Substitutions in an antibody Fv against Providencia ImpC

The target is the Providencia protein ImpC: MPRIEILFDKESKQKPSDKTRNALQEQIIKKIGDRFGPLSLRVAMSSSQSVTISGTKTDDEKEEIGQLLEEIWQDDSWVPA

The starting antibody Fv is: VH: QVQLVQSGAEVKKPGASVKVSCKAFGYTSILAITHWVRQAPGQGLEWVGWIWPVFNSTNYAQKFQGRVTMTRDTSISTAYMELSRLRSDDTAVYYCARGPPWLISRIIWGQGTMVTVSS VL: DIQMTQSPSSVSASVGDRVTIACRASESISNELNWYQQRPGKAPQLLIYAASNLKSGVPSRFSGSGSGTDFTLTINSLQPEDFATYYCQQDDSLPYTFGGGTKLEIK

Backbone model:
């Protein structure tokens, strides 16, 4: 089962709002969950910045999930005002 | 194919600063990290730090903390490393390397920039 | 910082030989160990990641093994183009660190 973990640095001046983090989580479930089925997903604040993709069967699957994350970051239509 | 092209060789005096650029040609992930690694003549590789452009986040090896600044200009797909208060033991080839943190097999390297610090 | 100790520092070998290079971490890095090849005047090139995974396009004569603190790069049938310096590198924790390198000279 794929796991996606996105941790935002709570000390960053560019840290996202709670609203933005919730929208991101919803977008990941929608775009990636529909293609890969059940996901383990954590989007949270932490002491450091990280993005982790694990629990995939192959590097090709990991790359595909990474590309979908990229599309989510490039598409600003879901970002709250 | 993706390429990283670095700025040209620099000759500097002790106490000066140098700013090296690393421009990405072709598509690279916007979630990728740009690393900087240096190599003194005849010596091994040494990690200087990284910049994570999408998050505007940086991390520097302790020996460079306070002398190095990594920045980016996303509009031209370019990362920068600036090293200040140069000394002779900063003479090295400076490489940039870029890829997503979850898939190291996609890492790509620039050609290197020779920085020579001499009086 | 995690210190990476590489041995030997240099080796001379003939085409067709088997060469083994060792890398030791000062503390456990699980399998988070990469191997790089650097030819003279060129940037490093990734050969192996996560201790044992061969990067696409790398010849099958290269292999990696190990976990924890002790790691090995093996070249099974040395070719003239394998003349280079080899570095291990850990990406378990910041700052990332490299081994001192092993220079492979071909007779």
């Amino acid at each position: 089962m794929p796991r996606i973990e996105i941790l935002f640095d709570k000390e960053s001046k560019q840290k996202p709002s709670d609203k933005t983090r919730n929208a991101l989580q919803e977008q990941i479930i929608k775009k990636i969950g529909d293609r890969f089925g059940p996901l383990s997903l954590r989007v949270a604040m932490s002491s450091s910045q990280s993005v982790t993709i694990s629990g995939t069967k192959t590097d090709d699957e990991k790359e595909e999930i990474g590309q979908l994350l990229e599309e989510i970051w490039q598409d600003d239509s879901w970002v709250p005002a | 194919q993706v390429q990283l092209v670095q700025s040209g060789a620099e000759v500097k005096k002790p106490g000066a600063s140098v700013k090296v650029s690393c421009k990405a040609f072709g598509y690279t992930s916007i979630l990728a990290i740009t690393h900087w690694v240096r190599q003194a003549p005849g010596q091994g590789l040494e990690w200087v730090g990284w910049i994570w452009p999408v998050f505007n986040s940086t991390n520097y090896a302790q020996k460079f903390q306070g002398r190095v600044t990594m920045t980016r200009d996303t509009s031209i797909s370019t990362a920068y490393m600036e090293l200040s208060r140069l000394r002779s033991d900063d003479t090295a080839v400076y490489y940039c390397a870029r890829g997503p943190p979850w898939l190291i097999s996609r890492i790509i390297w620039g050609q290197g920039t020779m920085v020579t610090v001499s009086s | 910082d995690i210190q990476m100790t590489q041995s030997p520092s240099s080796v001379s070998a003939s085409v067709g030989d088997r060469v083994t290079i060792a890398c030791r971490a000062s503390e456990s890095i699980s399998n988070e160990l990469n191997w790089y090849q650097q030819r003279p005047g060129k940037a490093p090139q990734l050969l192996i990641y996560a201790a044992s995974n061969l990067k696409s396009g790398v010849p099958s004569r290269f292999s990696g093994s190990g976990s924890g603190t002790d790691f090995t790069l093996t070249i099974n049938s040395l070719q003239p183009e394998d003349f280079a310096t080899y570095y291990c590198q850990q990406d378990d924790s910041l700052p990332y660190t490299f081994g001192g390198g092993t220079k492979l000279e071909i007779k």

Numbering runs sequentially along each chain. Antibody residues are marked VH or VL, and unmarked residues belong to ImpC. The site has a helical side, with acidic D59, E63 and E70 alongside K62, G66, L69, W73 and Q74. Its other side comprises strand residues F8, S50, V51, T52 and I53 and loop residues Q14 and Q49. All structures and binding effects here are computed, not measured. Each design is compared with the parent sequence, the best one so far.

Does the VH F55->T variant bind ImpC more tightly than the starting Fv does? No, it is predicted to bind far less tightly. In CDR-H2, VH F55 rests against F8, Q49, V51 and W73, whereas threonine yields no reliable complex. Its small, polar side chain probably cannot span this largely hydrophobic patch.

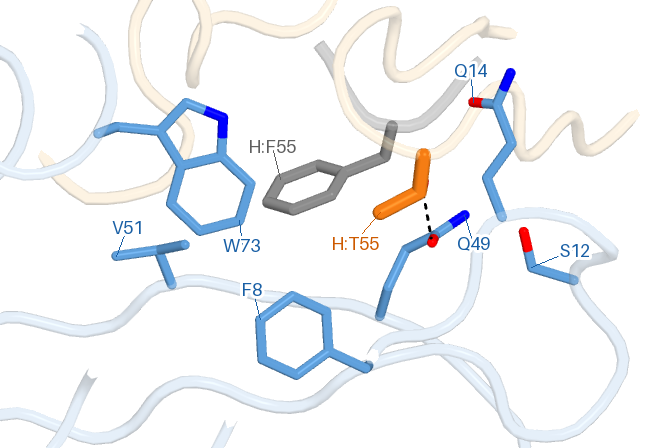
VH F55->T, with the old side chain gray, the new one orange and target residues, including F8, V51 and W73, blue. Dashes in these pictures mark polar contacts in a single prediction; the text follows the consensus of the predictions, so the two can differ.

Could VH I30->L/F55->T/R106->E weaken the interaction? Yes, it is expected to weaken it greatly, and the binding position becomes uncertain. In the parent sequence, VH I30 lies against E70, W73 and Q74, and VH R106 forms a salt bridge with E63. Glutamate might repel E63, but the threonine already causes a large loss alone, so we cannot judge the other substitutions.

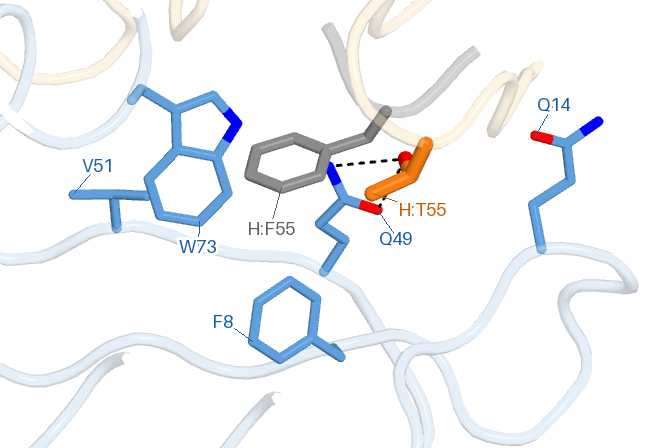
VH F55->T near F8, Q49, V51 and W73.

Is it true that VH W52->Y/I104->L with VL N31->D would leave binding unaffected? No, predicted binding drops. VH W52 in CDR-H2 covers Q49, S50 and V51, while tyrosine only grazes the last two. The other positions make no lasting contact before or after, so the smaller ring is the likeliest cause, though it is not isolated.

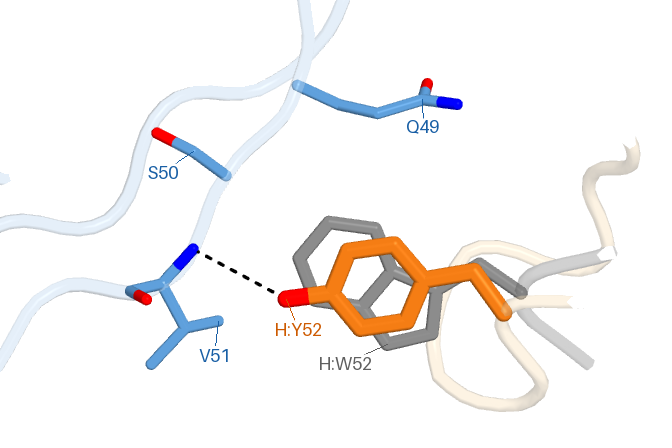
VH W52->Y beside Q49, S50 and V51.

If VH F55->Y were made, would you call the result a stronger or weaker binder? Weaker, by prediction. Tyrosine keeps the contacts with F8 and Q49 but loses V51 and W73. Its hydroxyl may fit poorly among these hydrophobic neighbours and shift the ring.

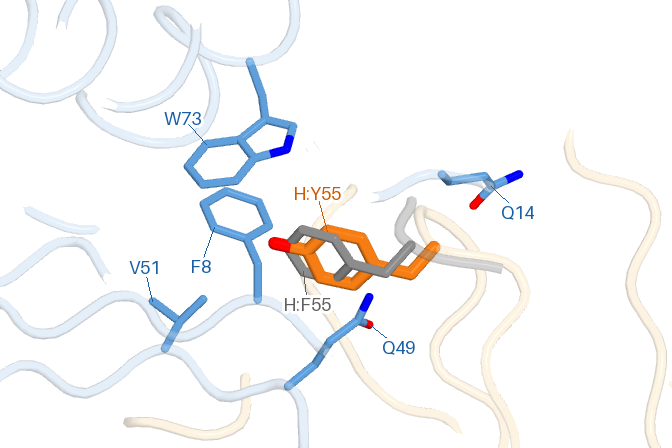
VH F55->Y among F8, Q49, V51 and W73.

Would the VH S29->G variant lose grip on the target? No, its modelled grip tightens. This CDR-H1 serine hydrogen-bonds to E70, and glycine merely brushes E70 and Q74. However, VH L31 gains both packing and a backbone hydrogen bond with E70. Glycine's flexibility may let the loop settle better, even though VH I30 leaves Q74 and VH F55 trades W73 for S50. This design becomes the parent sequence.

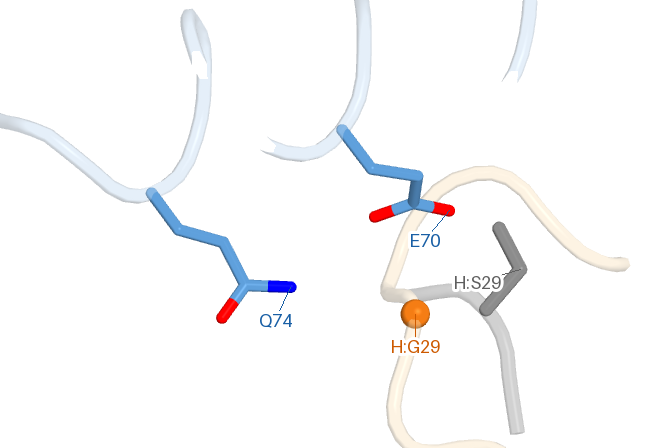
VH S29->G next to E70 and Q74.

Does VH V54->Y/L103->I with VL Y49->L bind more tightly than the parent sequence? No, the prediction is much looser binding, with no dependable placement. Beforehand, VH V54 touches W73, VH L103 in CDR-H3 lies along D59, K62 and E63, and framework residue VL Y49 hydrogen-bonds to D59. A leucine side chain cannot make that bond, and the new tyrosine may crowd W73.

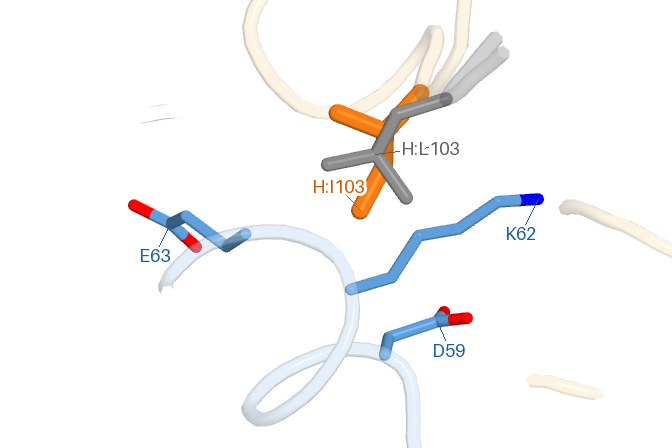
VH L103->I beside D59, K62 and E63.

Could VH W52->N/S57->H/R106->Y weaken the interaction? Yes, severely in the prediction, which finds no convincing complex. In the parent sequence, VH W52 covers Q49 through V51, VH S57 hydrogen-bonds to Q49, and VH R106 pairs with D60 and E63. Giving up both a broad ring and a complementary charge plausibly harms both sides of the site.

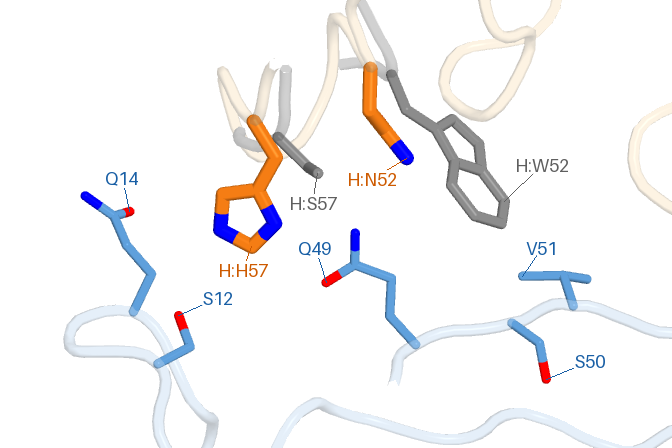
VH W52->N/S57->H laid onto the parent's pose, near Q49, S50 and V51.

Is it true that VH L103->Q would leave binding unaffected? Yes, computed binding is essentially unchanged. Leucine's packing against D59, K62 and E63 gives way to a hydrogen bond with the D59 backbone, and some CDR-H2 contacts shift. The gains and losses seem to cancel, and the parent sequence stays.

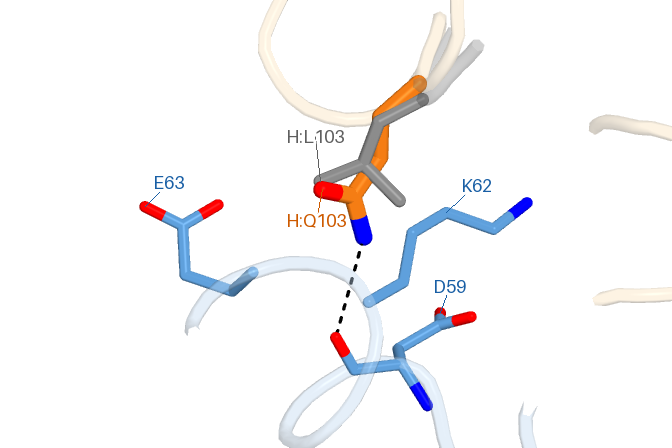
VH L103->Q alongside D59, K62 and E63.

Would you call VL D92->Y a stronger or weaker binder? Neither; it is predicted to be comparable. Neither residue holds a contact with ImpC from this CDR-L3 position, which probably explains the tolerance despite some rearranged contacts in VH. The substitution is not kept.

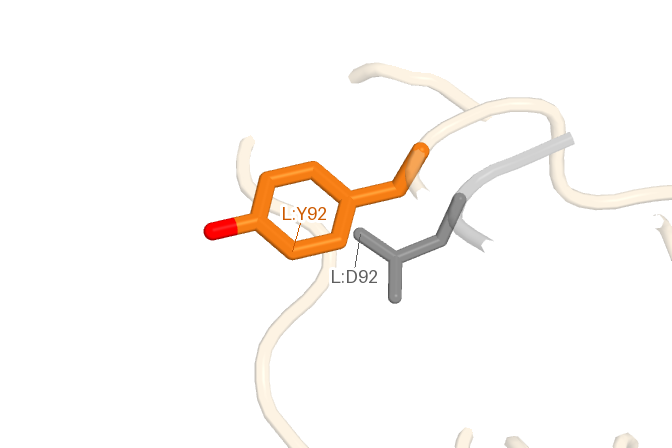
VL D92->Y, with no target residue close enough to draw.

If the VH T34->V/L103->Q/R106->K variant were made, would it lose grip? No, its predicted grip tightens greatly. VH Q103 hydrogen-bonds to D59 and its backbone while retaining leucine's packing partners. VH K106 gives up arginine's bridge to D60, but both pairs with and lies against E63. VH position 34, in CDR-H1, stays off the interface. Glutamine alone makes little difference, so lysine or valine may help seat it or contribute separately. All three pass into the new parent sequence.

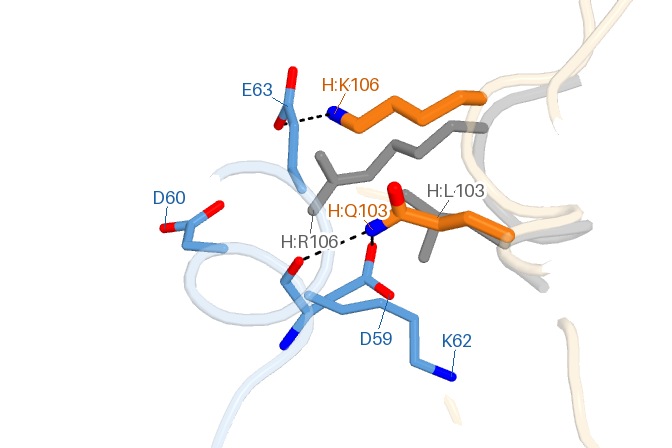
VH L103->Q/R106->K facing D59, D60, K62 and E63.

Does VH F55->S/W102->K/Q103->G bind more tightly than this parent sequence? No, it is expected to bind far less tightly, and no clear arrangement emerges. VH W102 in CDR-H3 reaches from V51, T52 and I53 across to K62 and G66. Replacing it, the VH F55 ring and the glutamine that holds D59 probably strips away much of the interface.

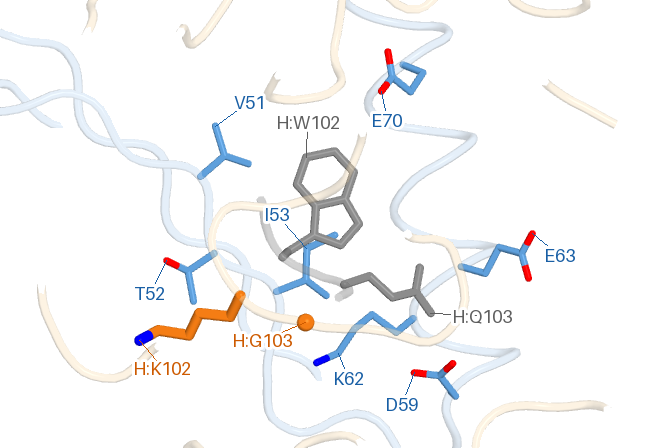
VH W102->K/Q103->G laid onto the parent's pose, near V51, I53, D59 and K62.

Could VH W102->Y alone weaken the interaction? Yes, the computed loss is large, and the Fv cannot be placed reliably. Tyrosine is still aromatic, but its single ring may be too small to fill the space between the strand and the helix at G66.

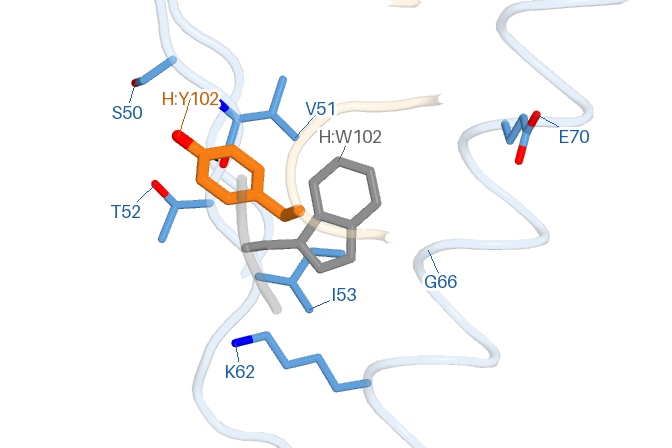
VH W102->Y among V51, I53, K62 and G66.

Is it true that VH G29->S/W52->Y/Q103->L would leave binding unaffected? No, modelled binding falls sharply. Serine regains its bond to E70, but tyrosine loses S50, and leucine loses K62 and the hydrogen bonds to D59. VH S105 also stops bonding to D59. The thinner polar network may matter, although the other two substitutions could share the blame.

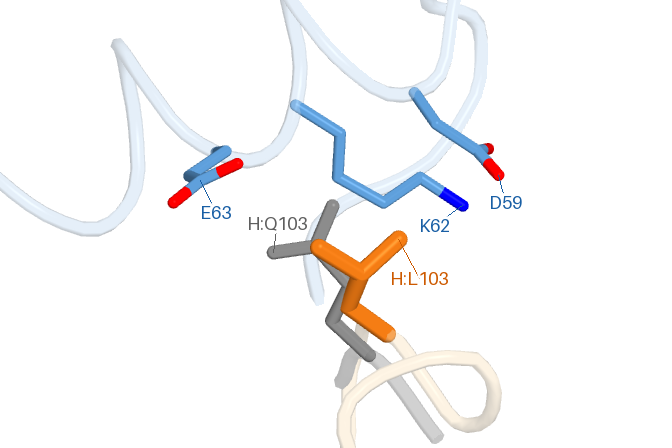
VH Q103->L near D59, K62 and E63.

If VH G29->R/W102->L/Q103->D were made, would it be a stronger or weaker binder? Much weaker, we predict, with no trustworthy structure to inspect. Leucine offers less surface than tryptophan, and aspartate brings negative charge toward D59 and E63. The effect of arginine, replacing a glycine that only skims E70, cannot be separated from these.

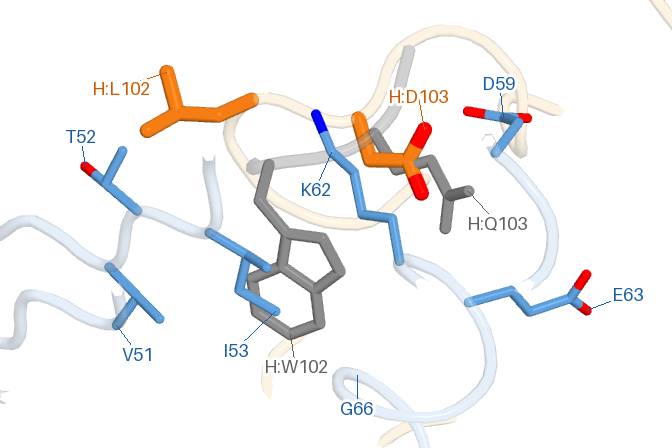
VH W102->L/Q103->D laid onto the parent's pose, near I53, D59, E63 and G66.

Would VH W52->N/F55->Y/S105->H lose grip on ImpC? Yes, its computed grip loosens greatly, leaving the complex ill defined. Asparagine removes the ring over Q49 through V51, and the tyrosine is already unfavorable alone in the starting Fv. Histidine may also be too bulky to reproduce the bond from VH S105 to D59.

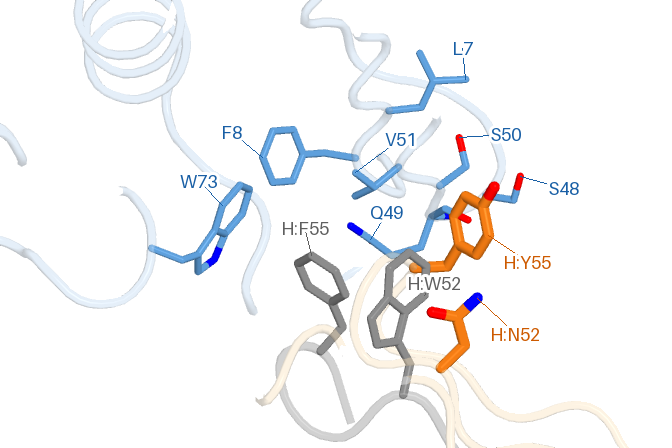
VH W52->N/F55->Y laid onto the parent's pose, near F8, Q49, V51 and W73.

Does VH G29->K/W102->S with VL Y49->K bind more tightly than the parent sequence? No, predicted binding is far weaker, with no settled orientation. Lysines near E70 and D59 might look attractive, but any benefit is apparently outweighed. The design gives up the bridging tryptophan, the flexible glycine and a tyrosine that both bonds to and rests on D59.

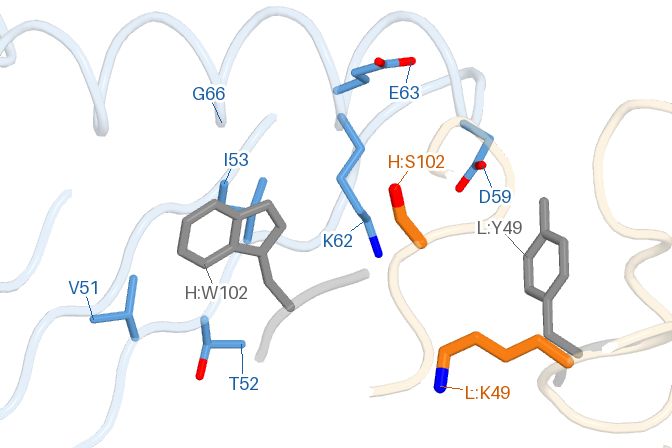
VH W102->S and VL Y49->K laid onto the parent's pose, near I53, D59 and K62.

Could VH W52->Y/P101->F/S105->R weaken the interaction? Yes, it is predicted to weaken it greatly, and no credible complex appears. The ring over Q49 through V51 shrinks, and a long arginine replaces the serine bonded to D59. VH P101 hardly reaches V51, but it may help shape CDR-H3, so any of the three could contribute.

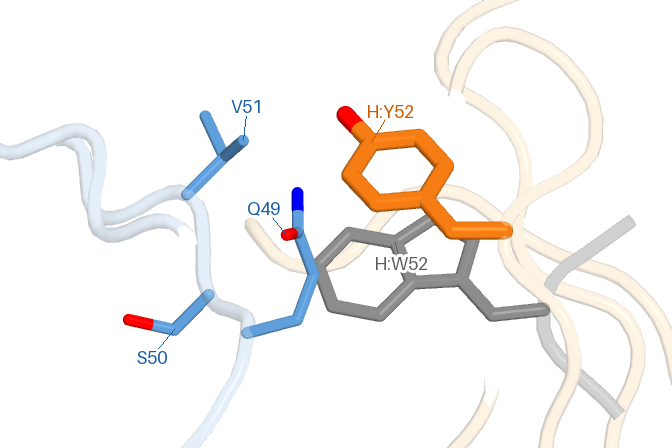
VH W52->Y with Q49, S50 and V51.

The best design overall carries VH S29->G/T34->V/L103->Q/R106->K. Its interface is modelled with confidence, and it is predicted to bind far better than the starting Fv.

Its sequence is: VH: QVQLVQSGAEVKKPGASVKVSCKAFGYTGILAIVHWVRQAPGQGLEWVGWIWPVFNSTNYAQKFQGRVTMTRDTSISTAYMELSRLRSDDTAVYYCARGPPWQISKIIWGQGTMVTVSS VL: DIQMTQSPSSVSASVGDRVTIACRASESISNELNWYQQRPGKAPQLLIYAASNLKSGVPSRFSGSGSGTDFTLTINSLQPEDFATYYCQQDDSLPYTFGGGTKLEIK

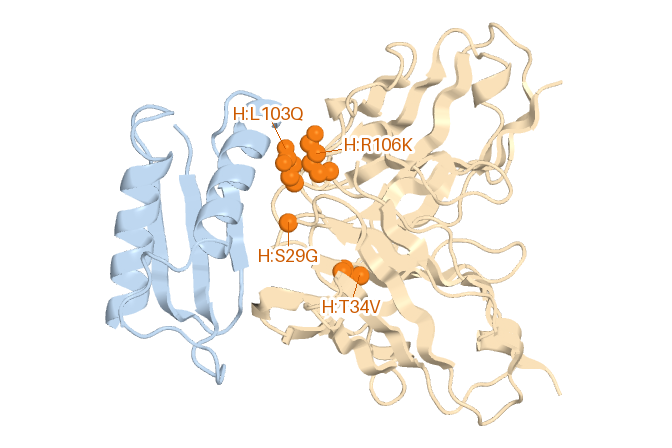
The final complex, with ImpC pale blue, the Fv pale orange and side chains that differ from the start as orange spheres.

What, then, does ImpC want from a binder? The predictions most clearly favor tryptophan at VH 102, between strand and helix, and phenylalanine at VH 55, against F8 and W73. Tryptophan also seems preferred at VH 52, though that evidence comes from combined substitutions. Near E70, they favor glycine at VH 29, with hydrophobic VH I30 and VH L31 supplying packing and backbone hydrogen bonds.

Around D59 and E63, they favor hydrogen-bonding side chains at VH Q103, VH S105 and VL Y49 and a positive charge at VH K106, with the glutamine and lysine supported as a set with VH V34. They argue against shrinking the key aromatic residues or exchanging them for tyrosine and, less directly, against placing acids opposite the acidic helix.